Editing a nanobody against a PTS sugar transporter subunit IIA

A glutamate near the end of a helix was the most distinctive residue of this site, a negative charge beside a largely hydrophobic helical surface. It belonged to the target, PTS sugar transporter subunit IIA from Oscillospiraceae, and the binder was a 115-residue nanobody. Every structure and binding outcome here was computed, not measured.

Target sequence: MNEKVNELPGILILSHGPLCTAMIESAKMIVGETPNVTALPFRAEDDLEQYGLRANAIYSAMPEGSIVLYDLFSGTPFNQMMARCGGRPIDGLCGASLPVLLDALSMRECMSGDALVRALEESAHAGIVNVRTFMQDTLQV

Starting nanobody: EVQLVESGGGLVQAGESLRLSCAASGSIFNIYTMGWYRQPPGKQREGVAAINIYGFTYYAESVKGRFAISKANAKNTVYLQMNSLRPEDTAVYYCKVILFDGSYWGQGTQVTVSS

Co-folded model of the target and the binder:
């Protein structure tokens, strides 16, 4: 009776300009294929309402437990996604980075939705490393 | 060239434990993630547990609290301690590592849990 219930959660990446597209290309250099990952860059010429409607349409078509990564909290991509969601809950994380995306690509194989975002929120801070402090701790003998 | 050597599989009774290990060798500079996946009979491969370069561990809900992943960085080795095993844990278990130039898979080790 169990059907295929573990469809791979999607990742939608929203950003000012091509940052989201570039982030996916960088991730591919490290992990290879990135199935079910979609970038939607916000461009200066874009209509705000249509951008938000398109972002929501893409997210709604993704598997259950899919998430959104945003470049900047309270930036235009985030604001338009939220303005057009119709009150639907959206699992997402602001402050996307290559480490966050790499972790999402791996973690989505074991978890989805809110659990995935909570795990990413926790792990994201570990990917922010002060290089001077790291060198001092590693090289102190 | 990266080589992964898995070990520790076998036949056990429900409720017992097994420890899998996976040693990565070859031209290895940095490993972003080491993890375990499994393919139950007649089903698709699914993620079980992983540990990232920063030491953060994560687990599939079905194994959380029973399985523990750890690594020995000096040996480029990842371990999966599997406690309180159940018949539904029966699967081929695969090691996976993610490096700068892609991901690599082990050949798999069979774990069979009988009632």

Numbering ran sequentially along each chain, not by an antibody scheme. In the starting model that glutamate, Glu109, formed a salt bridge with binder Lys96 and hydrogen bonds with framework Tyr37 and the Gly47 backbone. CDR2 lay across the target helices carrying Met107 and Ser123, while CDR1 and CDR3 met the patch around target Ile30 and Val31.

1. The T57A and Y58W variant was compared with the starting design, and its predicted binding was judged better. In CDR2, Tyr58 had hydrogen-bonded to target Ser106 and rested against Met107, Cys110 and Met111. Trp58 gave up that bond and the Cys110 contact but stayed against Ser106 and the methionines, plausibly good partners for a broad indole ring. Binder Gly47 also lost its bond to target Glu109. Position 57 made no lasting contact either way, so the tryptophan was the likelier cause, though it was not tested alone. This variant became the current lead.

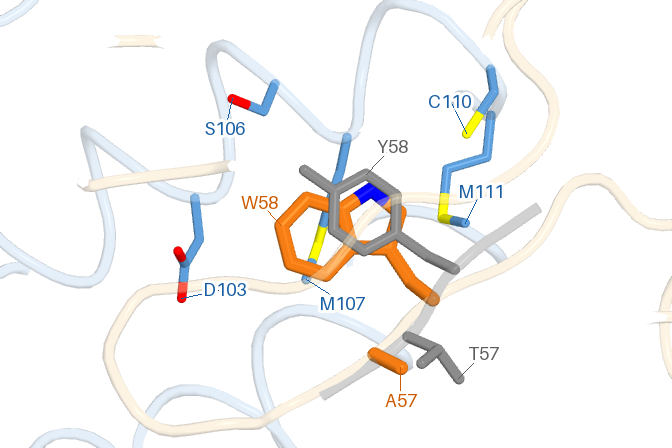
Y58W and T57A near target Asp103, Ser106, Met107, Cys110 and Met111, with old side chains gray, new ones orange and target residues blue. Dashes in these pictures mark polar contacts in a single prediction; the text counts only contacts that most of the models share.

2. After Y32V and I98V, modelled binding deteriorated sharply relative to the current lead. Tyr32 in CDR1 had leaned on target Ile30, which valine hardly reached. In CDR3, Val98 still met target Val31, as isoleucine had. Losing the ring looked like the larger cost, although both side chains had shrunk. Neither edit was kept.

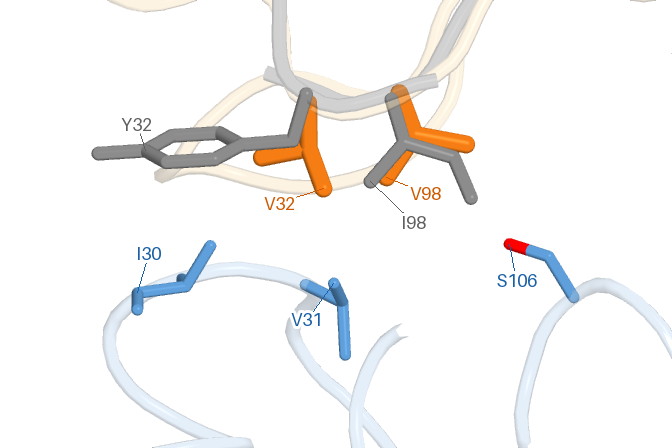
I98V and Y32V with target Ile30, Val31 and Ser106.

3. Applied together, F56V and S103L were predicted to benefit binding. Phe56 in CDR2 had spanned target Met107, Glu122 and Ser123, whereas valine touched only Ser123. In CDR3, Ser103 had lacked a steady partner, and leucine there reached target Val31. The new hydrophobic contact may have outweighed the lost ones, or the smaller residue may have let CDR2 sit more comfortably. Both edits joined the current lead.

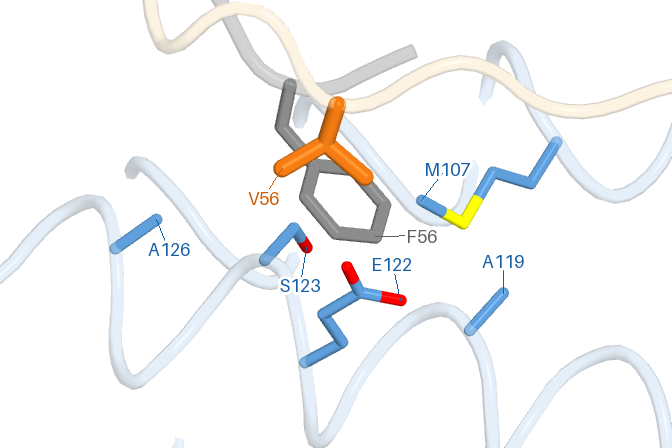
F56V with target Met107, Ala119, Glu122, Ser123 and Ala126.

4. For Y32H with D101T, the computed binding outlook was negative. Binder Tyr32 by now rested against target Leu102, and histidine did too. In CDR3, both Asp101 and its threonine replacement only grazed target Ile30. The unchanged contacts did not explain the decline, and the pair was dropped.

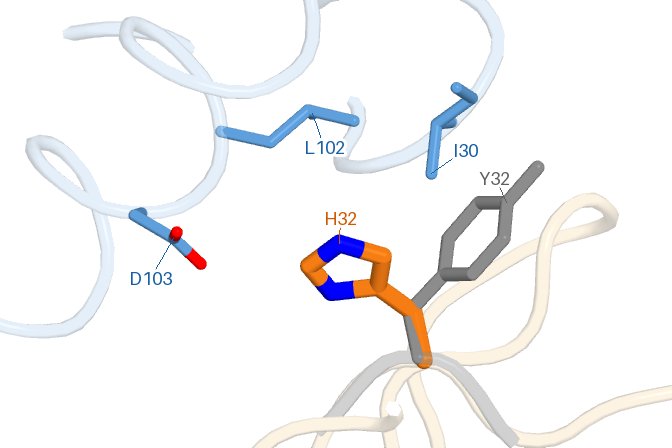
Y32H with target Ile30, Leu102 and Asp103.

5. Y32H alone seemed to hurt predicted binding. Histidine again preserved the contact with target Leu102, but this time the loss could be assigned to binder position 32. A smaller, more polar imidazole probably covered the leucine less well than a tyrosine ring did. The current lead kept Tyr32.

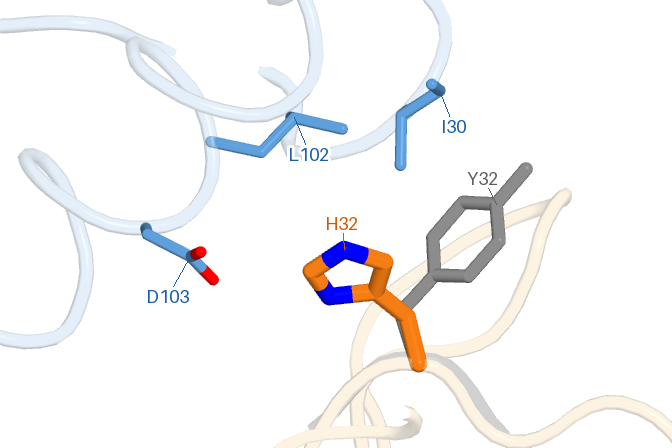
Y32H beside target Ile30, Leu102 and Asp103.

6. The T33H variant was set against the current lead, and its modelled binding was judged worse. Thr33 in CDR1 had only brushed target Ser106, while histidine pressed against it and hydrogen-bonded to target Asp103. Those gains did not account for the result. Perhaps fitting and desolvating a larger polar group cost more than the bond returned. Threonine stayed.

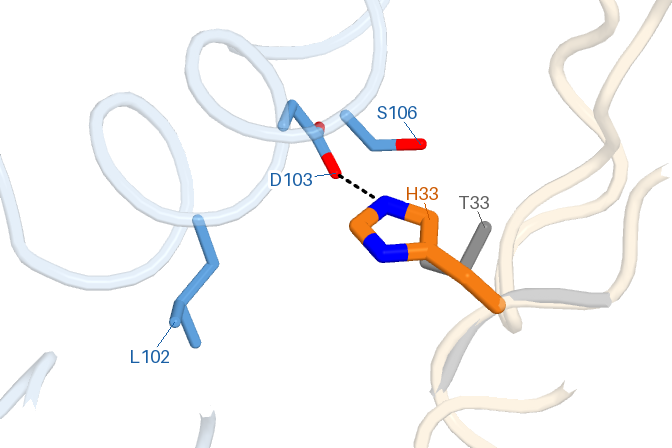
T33H with target Leu102, Asp103 and Ser106.

7. Following Y32N and Y54W, predicted binding deteriorated greatly. Binder Tyr32 had covered target Leu102, and Tyr54 in CDR2 had lain over target Ala126 and Gly127, small residues that let a ring approach the helix closely. The variant could not be placed reliably on the target, so there were no new contacts to interpret and neither edit could be singled out. Both were discarded.

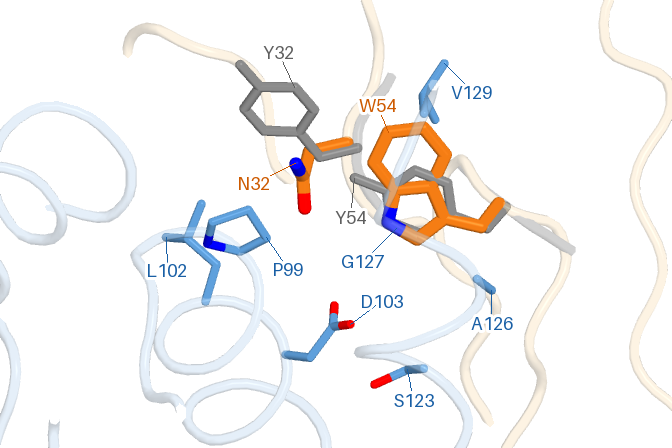
Y54W and Y32N with target residues including Leu102, Asp103, Ala126 and Gly127.

8. T33Y and W58F were predicted to be strongly detrimental to binding. Binder Tyr33 made fuller contact with target Ser106 than threonine had. Trp58 had been covering target Ser106, Met107, Cys110 and Met111, but phenylalanine retained only Met107 of these and met Ala119 and Ser123 instead. In CDR3, Gly102 lost its backbone hydrogen bond to target Ile30, and Leu103 left target Val31. Such distant losses suggested that the whole nanobody had shifted. Neither edit was retained.

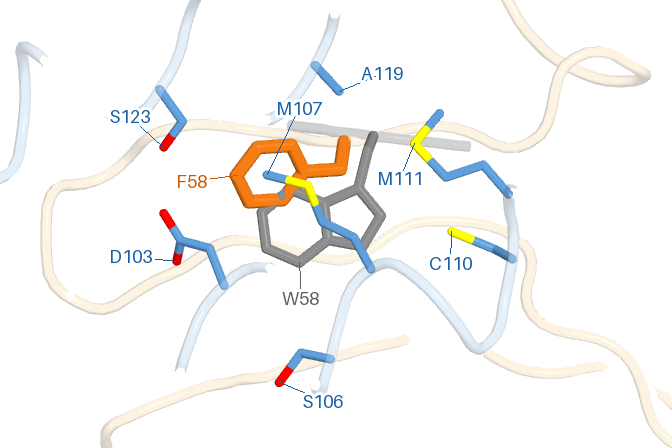
W58F with target residues including Ser106, Met107, Cys110, Met111, Ala119 and Ser123.

9. With Y54L and L99K, the predicted binding outlook was very negative. The first edit took the CDR2 ring off target Ala126 and Gly127. The second put a charge into CDR3 where Leu99 had skimmed the hydrophobic target Ile30. Either could have been costly, but the model gave no trustworthy arrangement of the complex to examine. The current lead stood.

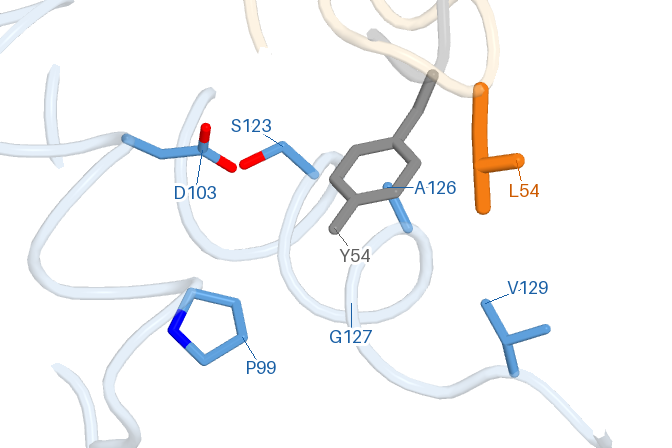
Y54L with target residues including Ser123, Ala126 and Gly127.

10. I98M appeared to help computed binding. Ile98 in CDR3 had contacted target Val31, and methionine reached both Val31 and Ile30. Its longer, unbranched side chain probably followed this hydrophobic patch more closely. With no accompanying edit, the gain belonged to this substitution, and Met98 entered the current lead.

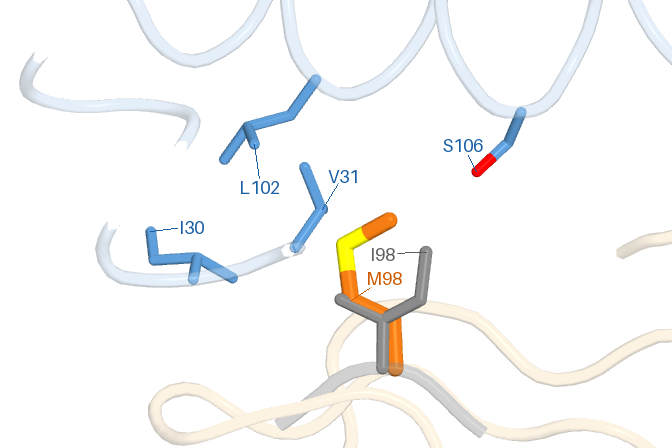
I98M with target Ile30, Val31, Leu102 and Ser106.

11. The W58I and F100L variant was compared with the current lead, and its predicted binding was judged far worse. Binder Ile58 held on to target Met107, Cys110 and Met111 but lacked tryptophan's contact with Ser106. Position 100 in CDR3 stayed at the fringe of target Met29 and Ile30. Elsewhere, binder Val56 picked up target Glu122, while Tyr32 lost a hydrogen bond to target Asp103 that it made in the current lead. As in round 8, removing the indole was a plausible but unisolated cause. Both edits were dropped.

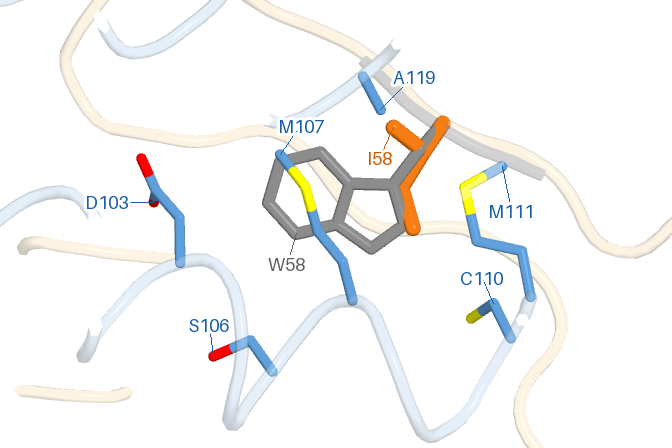
W58I with target residues including Ser106, Met107, Cys110 and Met111.

12. After I28V and Y32H, expected binding deteriorated. Position 28 in CDR1 had no stable contact with either side chain. Binder Tyr32 had sat against target Leu102 and Asp103 and hydrogen-bonded to the latter, whereas the shorter histidine scarcely reached them. That agreed with round 5, and the current lead was unchanged.

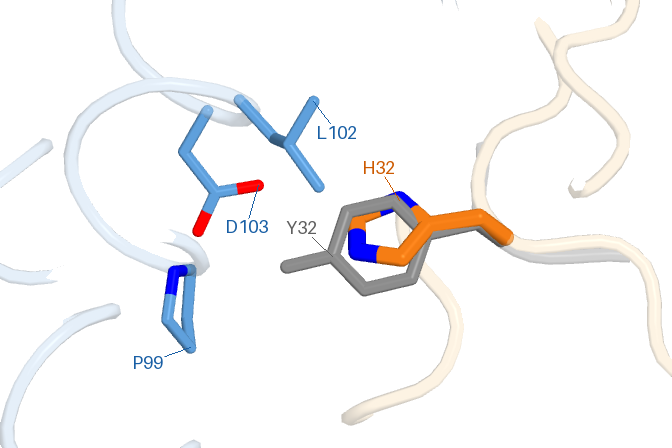
Y32H with target Pro99, Leu102 and Asp103.

13. Applied to the current lead, V56W and K96N were predicted to be highly detrimental to binding. Val56 had touched only target Ser123, and tryptophan added Met107, Ala119 and Glu122. In CDR3, however, the short, neutral Asn96 lost lysine's salt bridge to target Glu109. Binder Tyr37 also lost its bond to that glutamate, Asn52 its bond to target Ser123, and Trp58 its contact with target Cys110. The broken network around Glu109 was a likely cause, though bulk at position 56 may have contributed. Neither edit was kept.

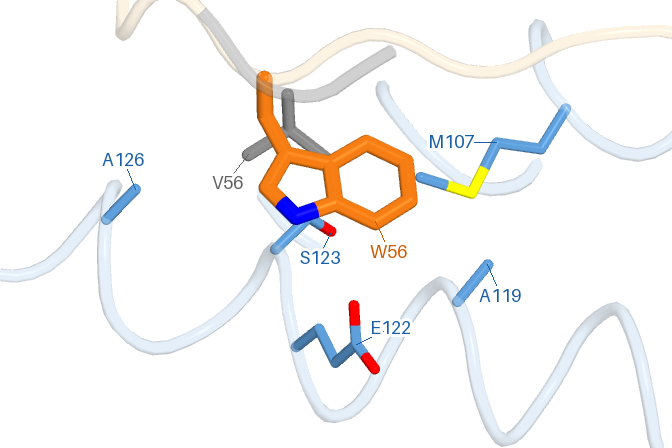
V56W with target Met107, Ala119, Glu122, Ser123 and Ala126.

14. For D101T alone, the modelled binding outlook was neutral. Threonine, like aspartate, made only glancing contact with target Ile30, so the charge at this CDR3 position appeared dispensable. Binder Val56 gained a contact with target Glu122, as did Met98 with target Leu102, without evident benefit. The current lead retained Asp101.

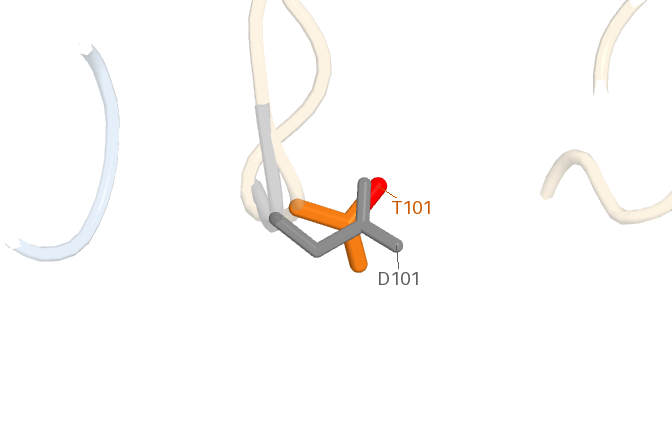
D101T, with no target residue near enough to be drawn.

15. N52K with G102L seemed to hurt predicted binding severely. Asn52 in CDR2 had hydrogen-bonded to target Asp103 and Ser123, and the backbone of binder Gly102 had bonded to that of target Ile30. A lysine near an aspartate might look attractive, but it could have been too long for the space, and leucine could have distorted CDR3. These remained guesses because the variant had no dependable modelled placement. Both edits were rejected.

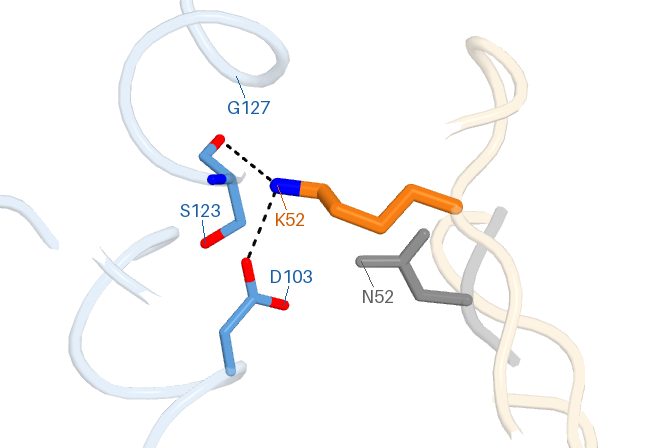
N52K with target Asp103, Ser123 and Gly127.

16. The T33V and G102V variant was weighed against the current lead, and its computed binding was judged much worse. Binder Val33, similar in shape to threonine, still only brushed target Ser106. Binder Val102 lost glycine's backbone bond and barely met target Ile30, although Val56 gained a contact with target Glu122. Glycine may have allowed a close approach or backbone geometry that larger residues could not. That would also fit round 15, but neither round isolated it. The pair was discarded.

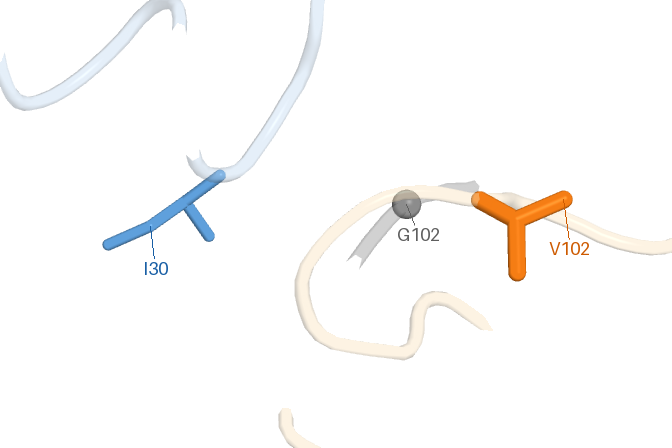
G102V with target Ile30.

17. After F100Y, predicted binding remained comparable. Either ring at this CDR3 position made only marginal contact with target Met29 and Ile30, and the added hydroxyl found no partner on the target. The current lead kept Phe100.

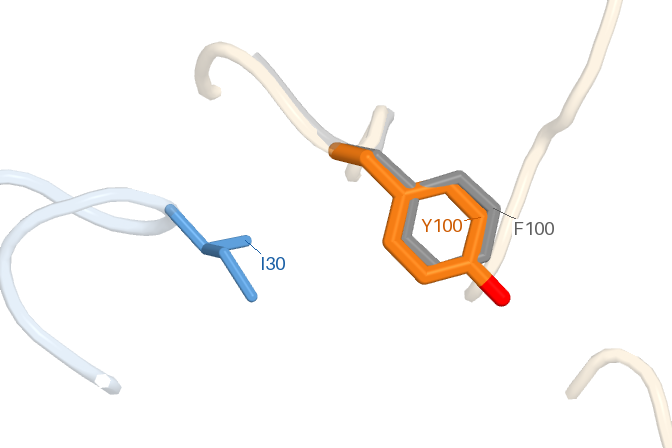
F100Y with target Ile30.

The best design overall came from round 10 and carried F56V, T57A, Y58W, I98M and S103L. Its predicted binding was far better than that of the starting nanobody, and its interface was modelled with confidence.

Final sequence: EVQLVESGGGLVQAGESLRLSCAASGSIFNIYTMGWYRQPPGKQREGVAAINIYGVAWYAESVKGRFAISKANAKNTVYLQMNSLRPEDTAVYYCKVMLFDGLYWGQGTQVTVSS

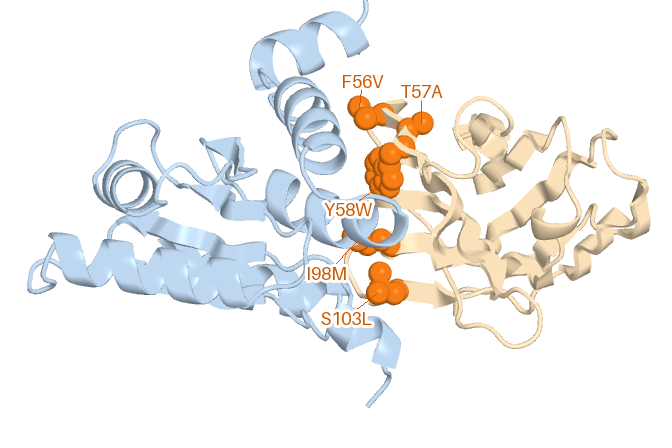
The whole final complex, with the target pale blue, the binder pale orange and the side chains that differ from the start as orange spheres.

For this target, the predictions favored a binder that combined hydrophobic cover with well-placed polar groups. Target Ile30 and Val31 suited a flexible methionine at binder position 98, alongside leucine at 103 and a glycine at 102 making the backbone bond. The surface from target Ser106 to Met111 went best with tryptophan at binder position 58. Tyrosine was preferred at binder position 32, against target Leu102 and Asp103, and the best design kept Tyr54 over target Ala126 and Gly127. Its polar anchors were Lys96, Tyr37 and the Gly47 backbone around target Glu109, and Asn52 between target Asp103 and Ser123.

The predictions argued directly against histidine at binder position 32 or 33. From paired edits only, they also disfavored shrinking Trp58, replacing Asn52, Tyr54 or Lys96, and giving Gly102 a side chain. Valine was enough at binder position 56, and positions 100 and 101 tolerated the modest edits tried alone. Extra contacts did not by themselves improve predicted binding, so the models favored adding hydrophobic reach while preserving the salt bridge and the CDR3 backbone bond.